Researcher: The target is a P44/Msp2 family outer membrane protein from an unclassified Wolbachia: MKKLLTLVVCCSLSAPSFGVDWIRDKIYISIPLDIKQSAIGYHYTDNVKVLIQPFDIGALVNLQYRYEFTNTDITPYISAGMGAIKDDEYYFLYKVSAGANLPLSERTSIFAGYSVLEVSSKYNHGIELGMNFNL

The starting nanobody is: QLQLVETGGGLVKPGGSLRLSCVVSGFTVSTAILAWVRQAPGKELEWVSSIIDILGVTFYEDSVKGRFTISTDNAKNTLYLQMSSLKPEDTAVYYCARARTLDPGGDYSHWGQGTQVTVSS

Predicted complex (target, then binder):
């Protein structure tokens, strides 16, 4: 988790010489109150985001859609994702969530929503709260 | 060598609260699937709650939802079960265990010795 997140941030911040500068402009960091759920995000389009939640023993990849209104800066979202972790055996992960983002500045936003995570036919659900930071 | 040692059991009146602790050695609580399992007198083992700390998720048996809370303290490598609104039906020996799977039947690789919880007036 820390190593993968650190590597992506370091490469994003120090990699203009690799000829991938346009990719760096689209990367963001998602930091929820439960920092174990931190993710590396990618602005694929204005409305579609890809998020990777790395864990020490696996990862979860989410696809998020944000709807933009003309009259307000609040952007509701839905997301779905899948992944796996390995402790003695593999456990497949499936997640869906819905919520809203509120931009605070050009580089920061807050989000609040609700998520459901399935692990081997067991379900966990709850509120998700946090901040997103554009690089 | 893997070890799990439960403490915190005892006698408590109905409606009371109790916190069980399970000190773990030989593996890290944050990356394991950990569970509390109980056995009431004359009954079979019953799964109570599970946690996968690295995912930030917890699971509860229906009869304890809203009354019991499973948690970990990674600095102390310890698993907890906070029990509230205790009922006589909660009387059992409580075990902490490392789960091999999340399947409903449960497959547990390592067990603690158990701690007795008695709810009686």
């Amino acid at each position: 988790m820390k190593k993968l997140l650190t590597l992506v941030v370091c490469c994003s911040l120090s990699a203009p010489s690799f000829g991938v500068d346009w990719i760096r402009d689209k990367i963001y960091i998602s930091i929820p109150l439960d920092i174990k759920q931190s993710a590396i995000g990618y602005h694929y389009t204005d409305n579609v985001k890809v998020l990777i939640q790395p864990f020490d023993i696996g990862a979860l990849v989410n696809l998020q859609y944000r709807y933009e209104f003309t009259n307000t800066d609040i952007t509701p979202y839905i997301s779905a994702g899948m992944g796996a972790i390995k402790d003695d055996e593999y456990y497949f992960l499936y997640k869906v969530s819905a919520g809203a983002n509120l931009p605070l500045s050009e580089r920061t936003s807050i989000f609040a929503g609700y998520s459901v995570l399935e692990v081997s036919s067991k379900y966990n659900h709850g509120i998700e709260l946090g901040m997103n930071f554009n690089l | 060598q893997l070890q799990l040692v439960e403490t915190g059991g005892g006698l408590v009146k109905p409606g009371g609260s109790l916190r069980l602790s399970c000190v773990v050695s030989g593996f890290t609580v944050s990356t394991a699937i950990l569970a509390w399992v109980r056995q009431a007198p004359g009954k079979e083992l019953e799964w109570v709650s599970s946690i996968i700390d690295i995912l930030g998720v917890t699971f509860y048996e229906d009869s304890v939802k809203g009354r019991f809370t499973i948690s970990t303290d990674n600095a102390k490598n310890t698993l907890y079960l906070q029990m509230s609104s205790l009922k006589p039906e909660d009387t059992a020996v409580y075990y902490c265990a490392r789960a091999r799977t999340l399947d409903p039947g449960g497959d547990y690789s390592h067990w603690g010795q158990g701690t007795q919880v008695t709810v009686s007036s």

How does it sit, numbering each chain sequentially rather than by an antibody scheme?

Modeller: Every structure and outcome here is a computed prediction, with nothing measured experimentally. In the binder's CDR2, D53 forms a salt bridge with target K36, while I54, L55, V57 and F59 lie mostly against the target's strands. CDR1's I33 rests on target Y91. From CDR3, R98 pairs with target D87, and L102 reaches target V119, S120 and K122.

Researcher: With that as the reference, what does the binder substitution F59Y do? F59 lies against target V119, K122, Y123 and N124.

Modeller: The ranking is essentially unchanged, so the reference stays. The added hydroxyl seems tolerated, though the pose is too uncertain to place it.

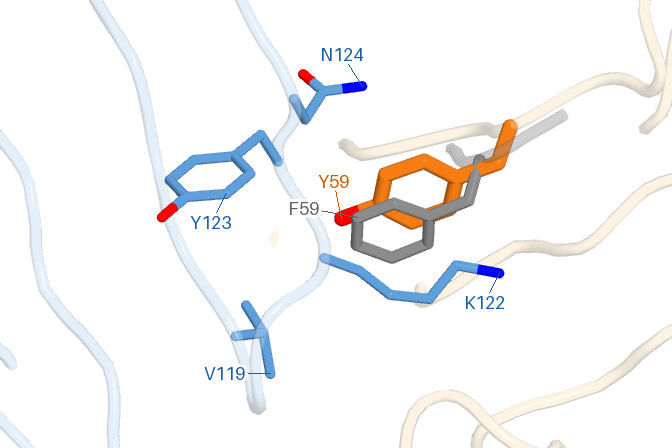
F59Y, with the old side chain gray, the new one orange, and target V119, K122, Y123 and N124 blue. Only one of the repeated predictions is pictured each time, with dashes for its possible hydrogen bonds; some don't hold up in repeat predictions, and the text doesn't count them.

Researcher: T31 in CDR1 grazes target I57 and D87. What about T31S?

Modeller: It ranks worse. No reliable pose emerges, but threonine's branched shape may help position the loop beside target I57.

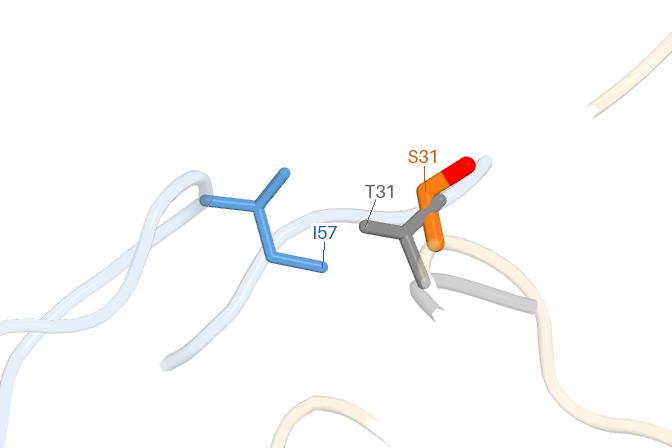
T31S beside target I57.

Researcher: And G56R in CDR2, where glycine skims target D34, Q37 and N124?

Modeller: That is a predicted loss. Arginine's placement is unclear; the loop may need glycine's small size or backbone freedom.

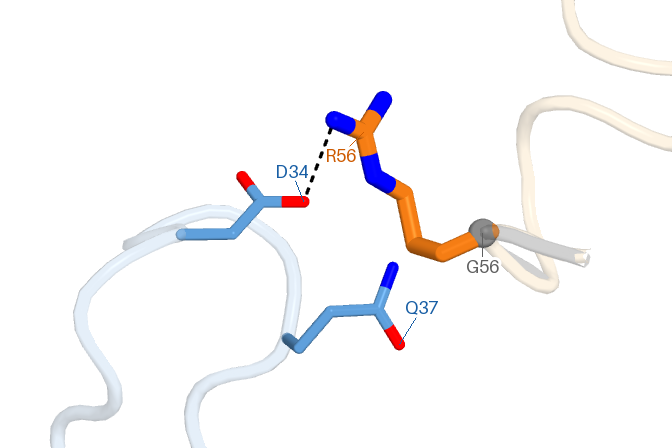
G56R with target D34 and Q37.

Researcher: L102 leans on target V119, S120 and K122. How does L102Y fare?

Modeller: This design ranks worse. Without a dependable pose, I can only suggest that the ring fits less well than leucine.

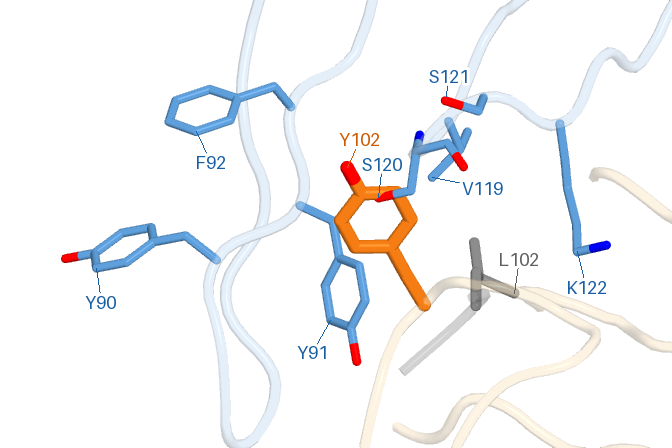
L102Y overlaid on the reference pose, with target Y90, Y91, F92, V119, S120, S121 and K122.

Researcher: A99 in CDR3 brushes target Y91. What happens with A99P?

Modeller: It brings a large predicted gain and becomes the reference. P99 makes a backbone hydrogen bond to target Y91. Binder T31, I33 and I52 also settle against target I57, D87 and V119, respectively. Proline restricts the backbone, which may hold CDR3 in a shape that seats all three loops.

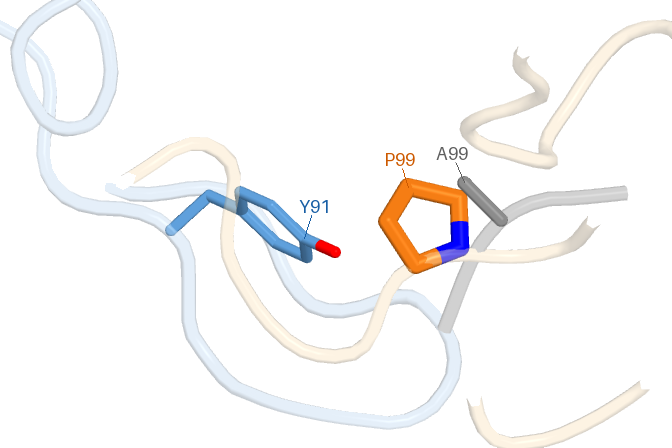
A99P beside target Y91.

Researcher: What about A32S in CDR1, where alanine only just reaches target D87?

Modeller: It ranks better, so the reference is now A99P+A32S. Serine touches target D87 just as lightly, leaving the gain unexplained by contacts.

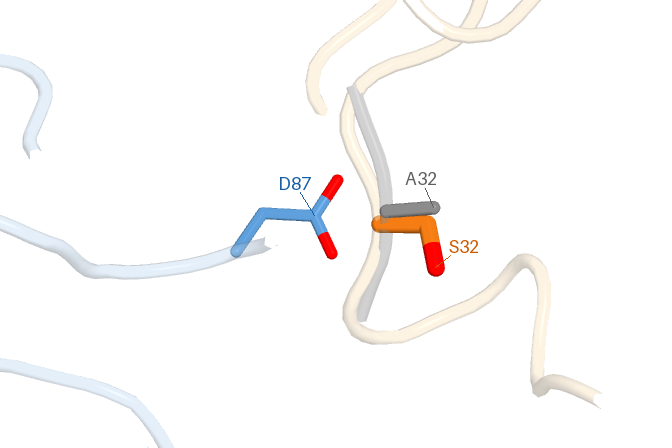
A32S beside target D87.

Researcher: R98 has that salt bridge with target D87. What does R98K do?

Modeller: The result is a predicted loss. Lysine pairs with target D87 and D88, and binder L102 gains contact with target S120. However, binder P99, R100 and D103 lose their bonds to target Y91, E89 and S121, respectively. Charge alone apparently cannot preserve the arrangement of CDR3.

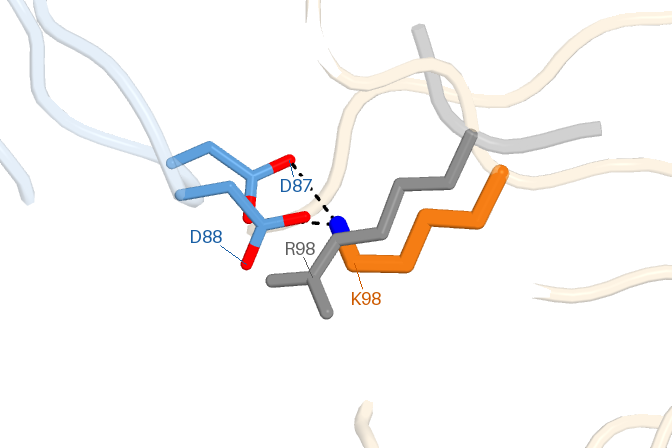
R98K with target D87 and D88.

Researcher: L102 now lies against target Y91, V119 and K122, with a backbone hydrogen bond to K122. And L102I?

Modeller: It ranks far worse. Isoleucine contacts target S120 and K122 without that bond, and binder R100 and D103 lose their links to target E89 and S121. As with tyrosine, the problem may be shape, here a branch next to the backbone.

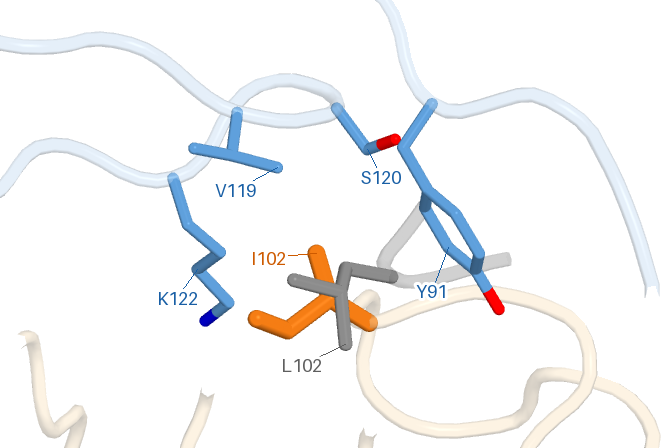
L102I with target Y91, V119, S120 and K122.

Researcher: How about R98I, at the arginine paired with target D87?

Modeller: The predicted loss is large. The pose is uncertain, but isoleucine cannot form a salt bridge, which probably explains why it costs more than lysine.

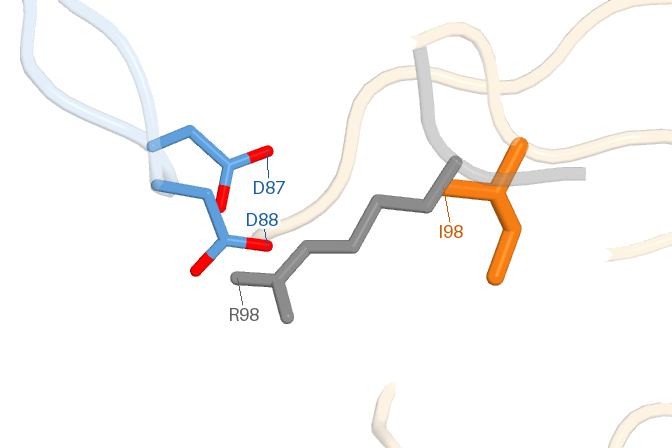
R98I with target D87 and D88.

Researcher: T31 sits at the fringe of target D56, I57 and D87. What does T31R give?

Modeller: It ranks worse. Arginine forms a salt bridge with target D56 and rests on I57, while binder D103 loses its hydrogen bond to target S121. Threonine's compact, branched shape may seat the binder better than either replacement.

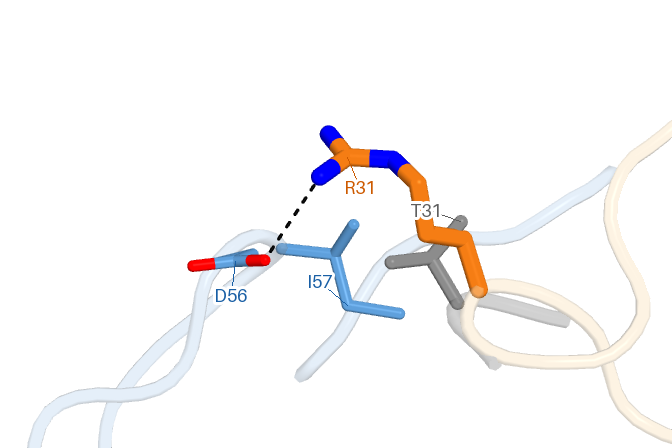
T31R with target D56 and I57.

Researcher: What about F59M, where the ring meets target V119, K122, Y123 and N124?

Modeller: That design ranks far worse and has no trustworthy pose. Methionine is hydrophobic, but its flexible chain probably cannot replace a flat ring.

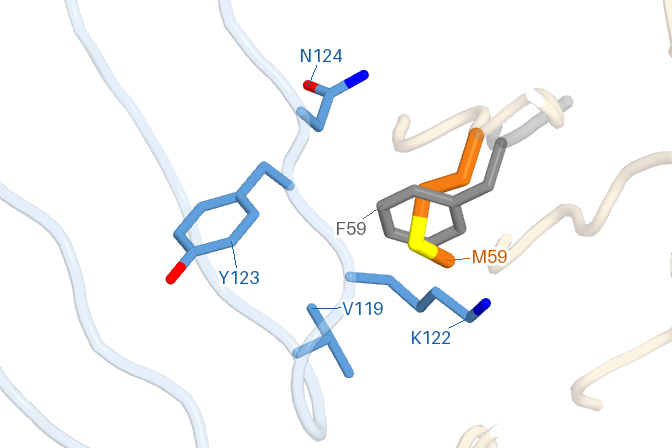
F59M with target V119, K122, Y123 and N124.

Researcher: And F59A, against that same patch?

Modeller: Again there is a large predicted loss, with the pose unresolved. Alanine removes most of the packing surface. Since only tyrosine holds level, this position appears to need an aromatic ring.

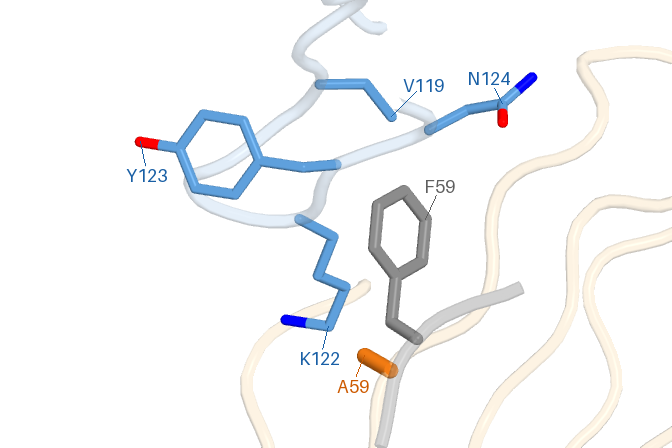
F59A with target V119, K122, Y123 and N124.

Researcher: I33 contacts target D87 and Y91, with a backbone hydrogen bond to D87. How does I33V compare?

Modeller: It is a predicted gain, making A99P+A32S+I33V the reference. Valine keeps the hydrogen bond and the Y91 contact but no longer presses on D87. Trimming a carbon may ease crowding beside that charged target residue.

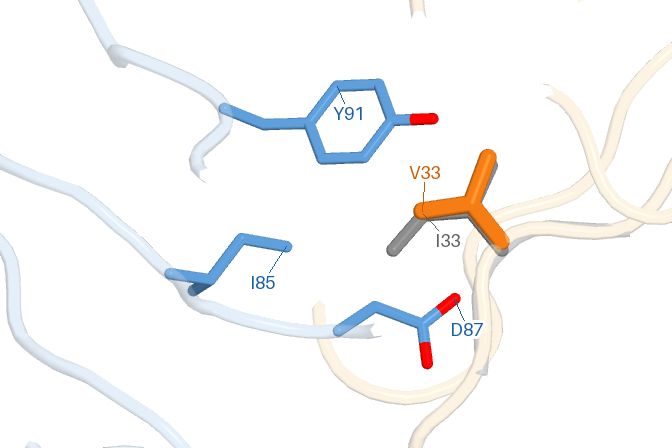
I33V with target I85, D87 and Y91.

Researcher: T101 in CDR3 has only glancing contact with target Y91 and S120. What about T101V?

Modeller: It ranks far worse. Valine still grazes target Y91 and binder L102 picks up target S120, but binder D103 loses its hydrogen bond to target S121. Valine swaps a hydroxyl for a methyl, so that hydroxyl may support the loop's shape.

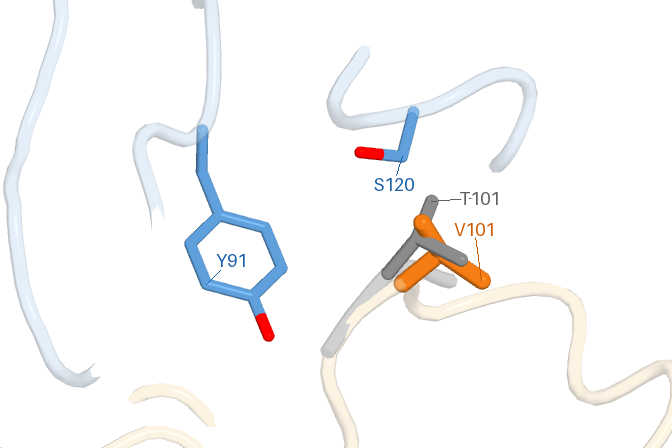
T101V with target Y91 and S120.

Researcher: S109 in CDR3 hydrogen-bonds to target D88. What follows from S109R?

Modeller: A predicted loss follows. Arginine lies against target D88 and forms a salt bridge with it, but binder R98 loses its D88 contact, and binder R100 loses its D88 salt bridge and its packing against target E89. The new arginine probably competes for an acidic patch already occupied.

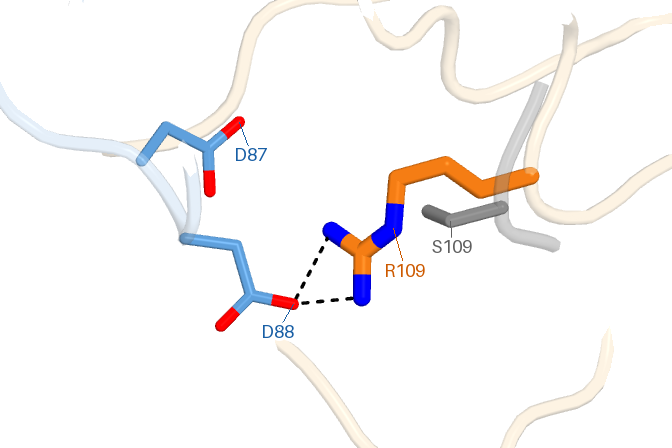
S109R with target D87 and D88.

Researcher: In this reference, R98 pairs with target D87 and rests on D88. What does R98K do here?

Modeller: It ranks worse here too. Lysine bridges to both aspartates, while binder R100 loses its salt bridges to target D88 and E89 and its packing on E89. Arginine's broader charged head may let the neighbors share this patch.

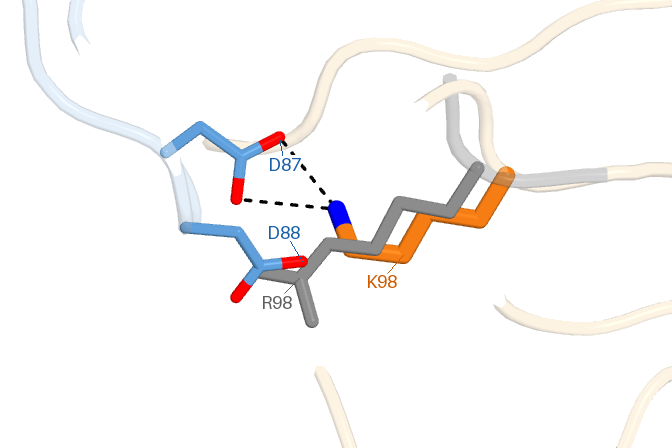
R98K with target D87 and D88.

Researcher: G56 lightly touches target D34, K36 and Q37. And G56Y?

Modeller: That gives a predicted loss, even though tyrosine lies against target D34 and K36 and binder L102 gains a backbone hydrogen bond to target K122. The contacts do not explain it. As with arginine, losing glycine may strain the loop.

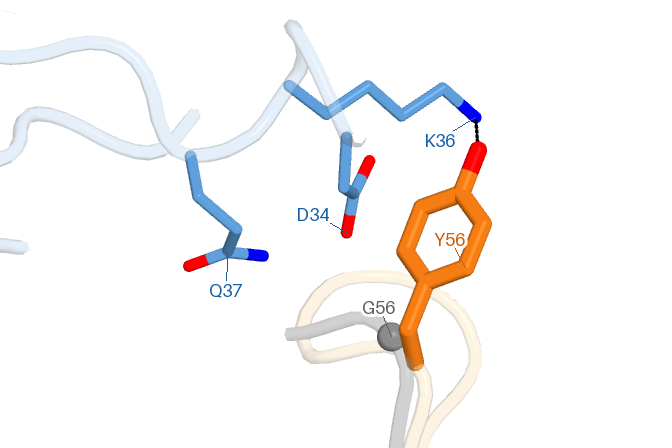
G56Y with target D34, K36 and Q37.

Researcher: Which design ranks best overall?

Modeller: A32S+I33V+A99P, which ranks far better than the start and has a moderately confident predicted interface: QLQLVETGGGLVKPGGSLRLSCVVSGFTVSTSVLAWVRQAPGKELEWVSSIIDILGVTFYEDSVKGRFTISTDNAKNTLYLQMSSLKPEDTAVYYCARPRTLDPGGDYSHWGQGTQVTVSS

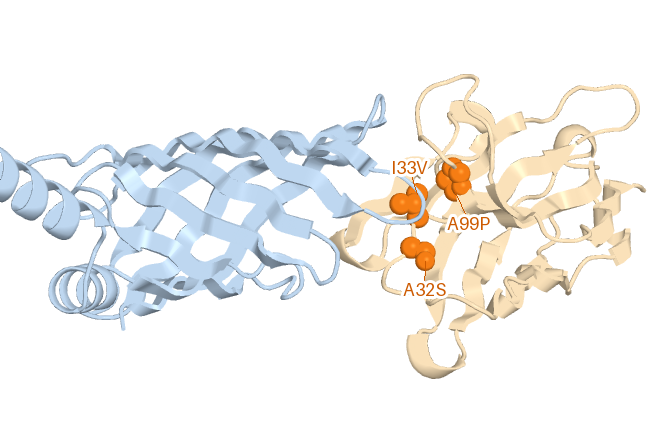
The final complex, with the target pale blue, the binder pale orange and the side chains that differ from the start as orange spheres.

Researcher: What does this target want from a binder?

Modeller: The predictions favor hydrophobic packing on its strands and well-placed positive charge at its acidic loop. On the strands, that means an aromatic ring at binder position 59 and leucine at 102, both against target V119 and K122, plus valine at 33 against target Y91. Binder I54 and L55 cover target F55, and binder D53 pairs with target K36, though no substitution tests those positions.

At target D87, D88 and E89, the favored arrangement uses binder R98, R100 and a small, polar S109. Proline at binder position 99 brings the largest predicted gain, and serine at 32, threonine at 31 and 101, and glycine at 56 are also preferred.

The predictions argue against removing the ring at 59, adding bulk at 56, or crowding the acidic loop with another arginine. Even conservative substitutions at 98, 101 and 102 rank worse, so judge any new contact alongside what the rest of the interface gives up.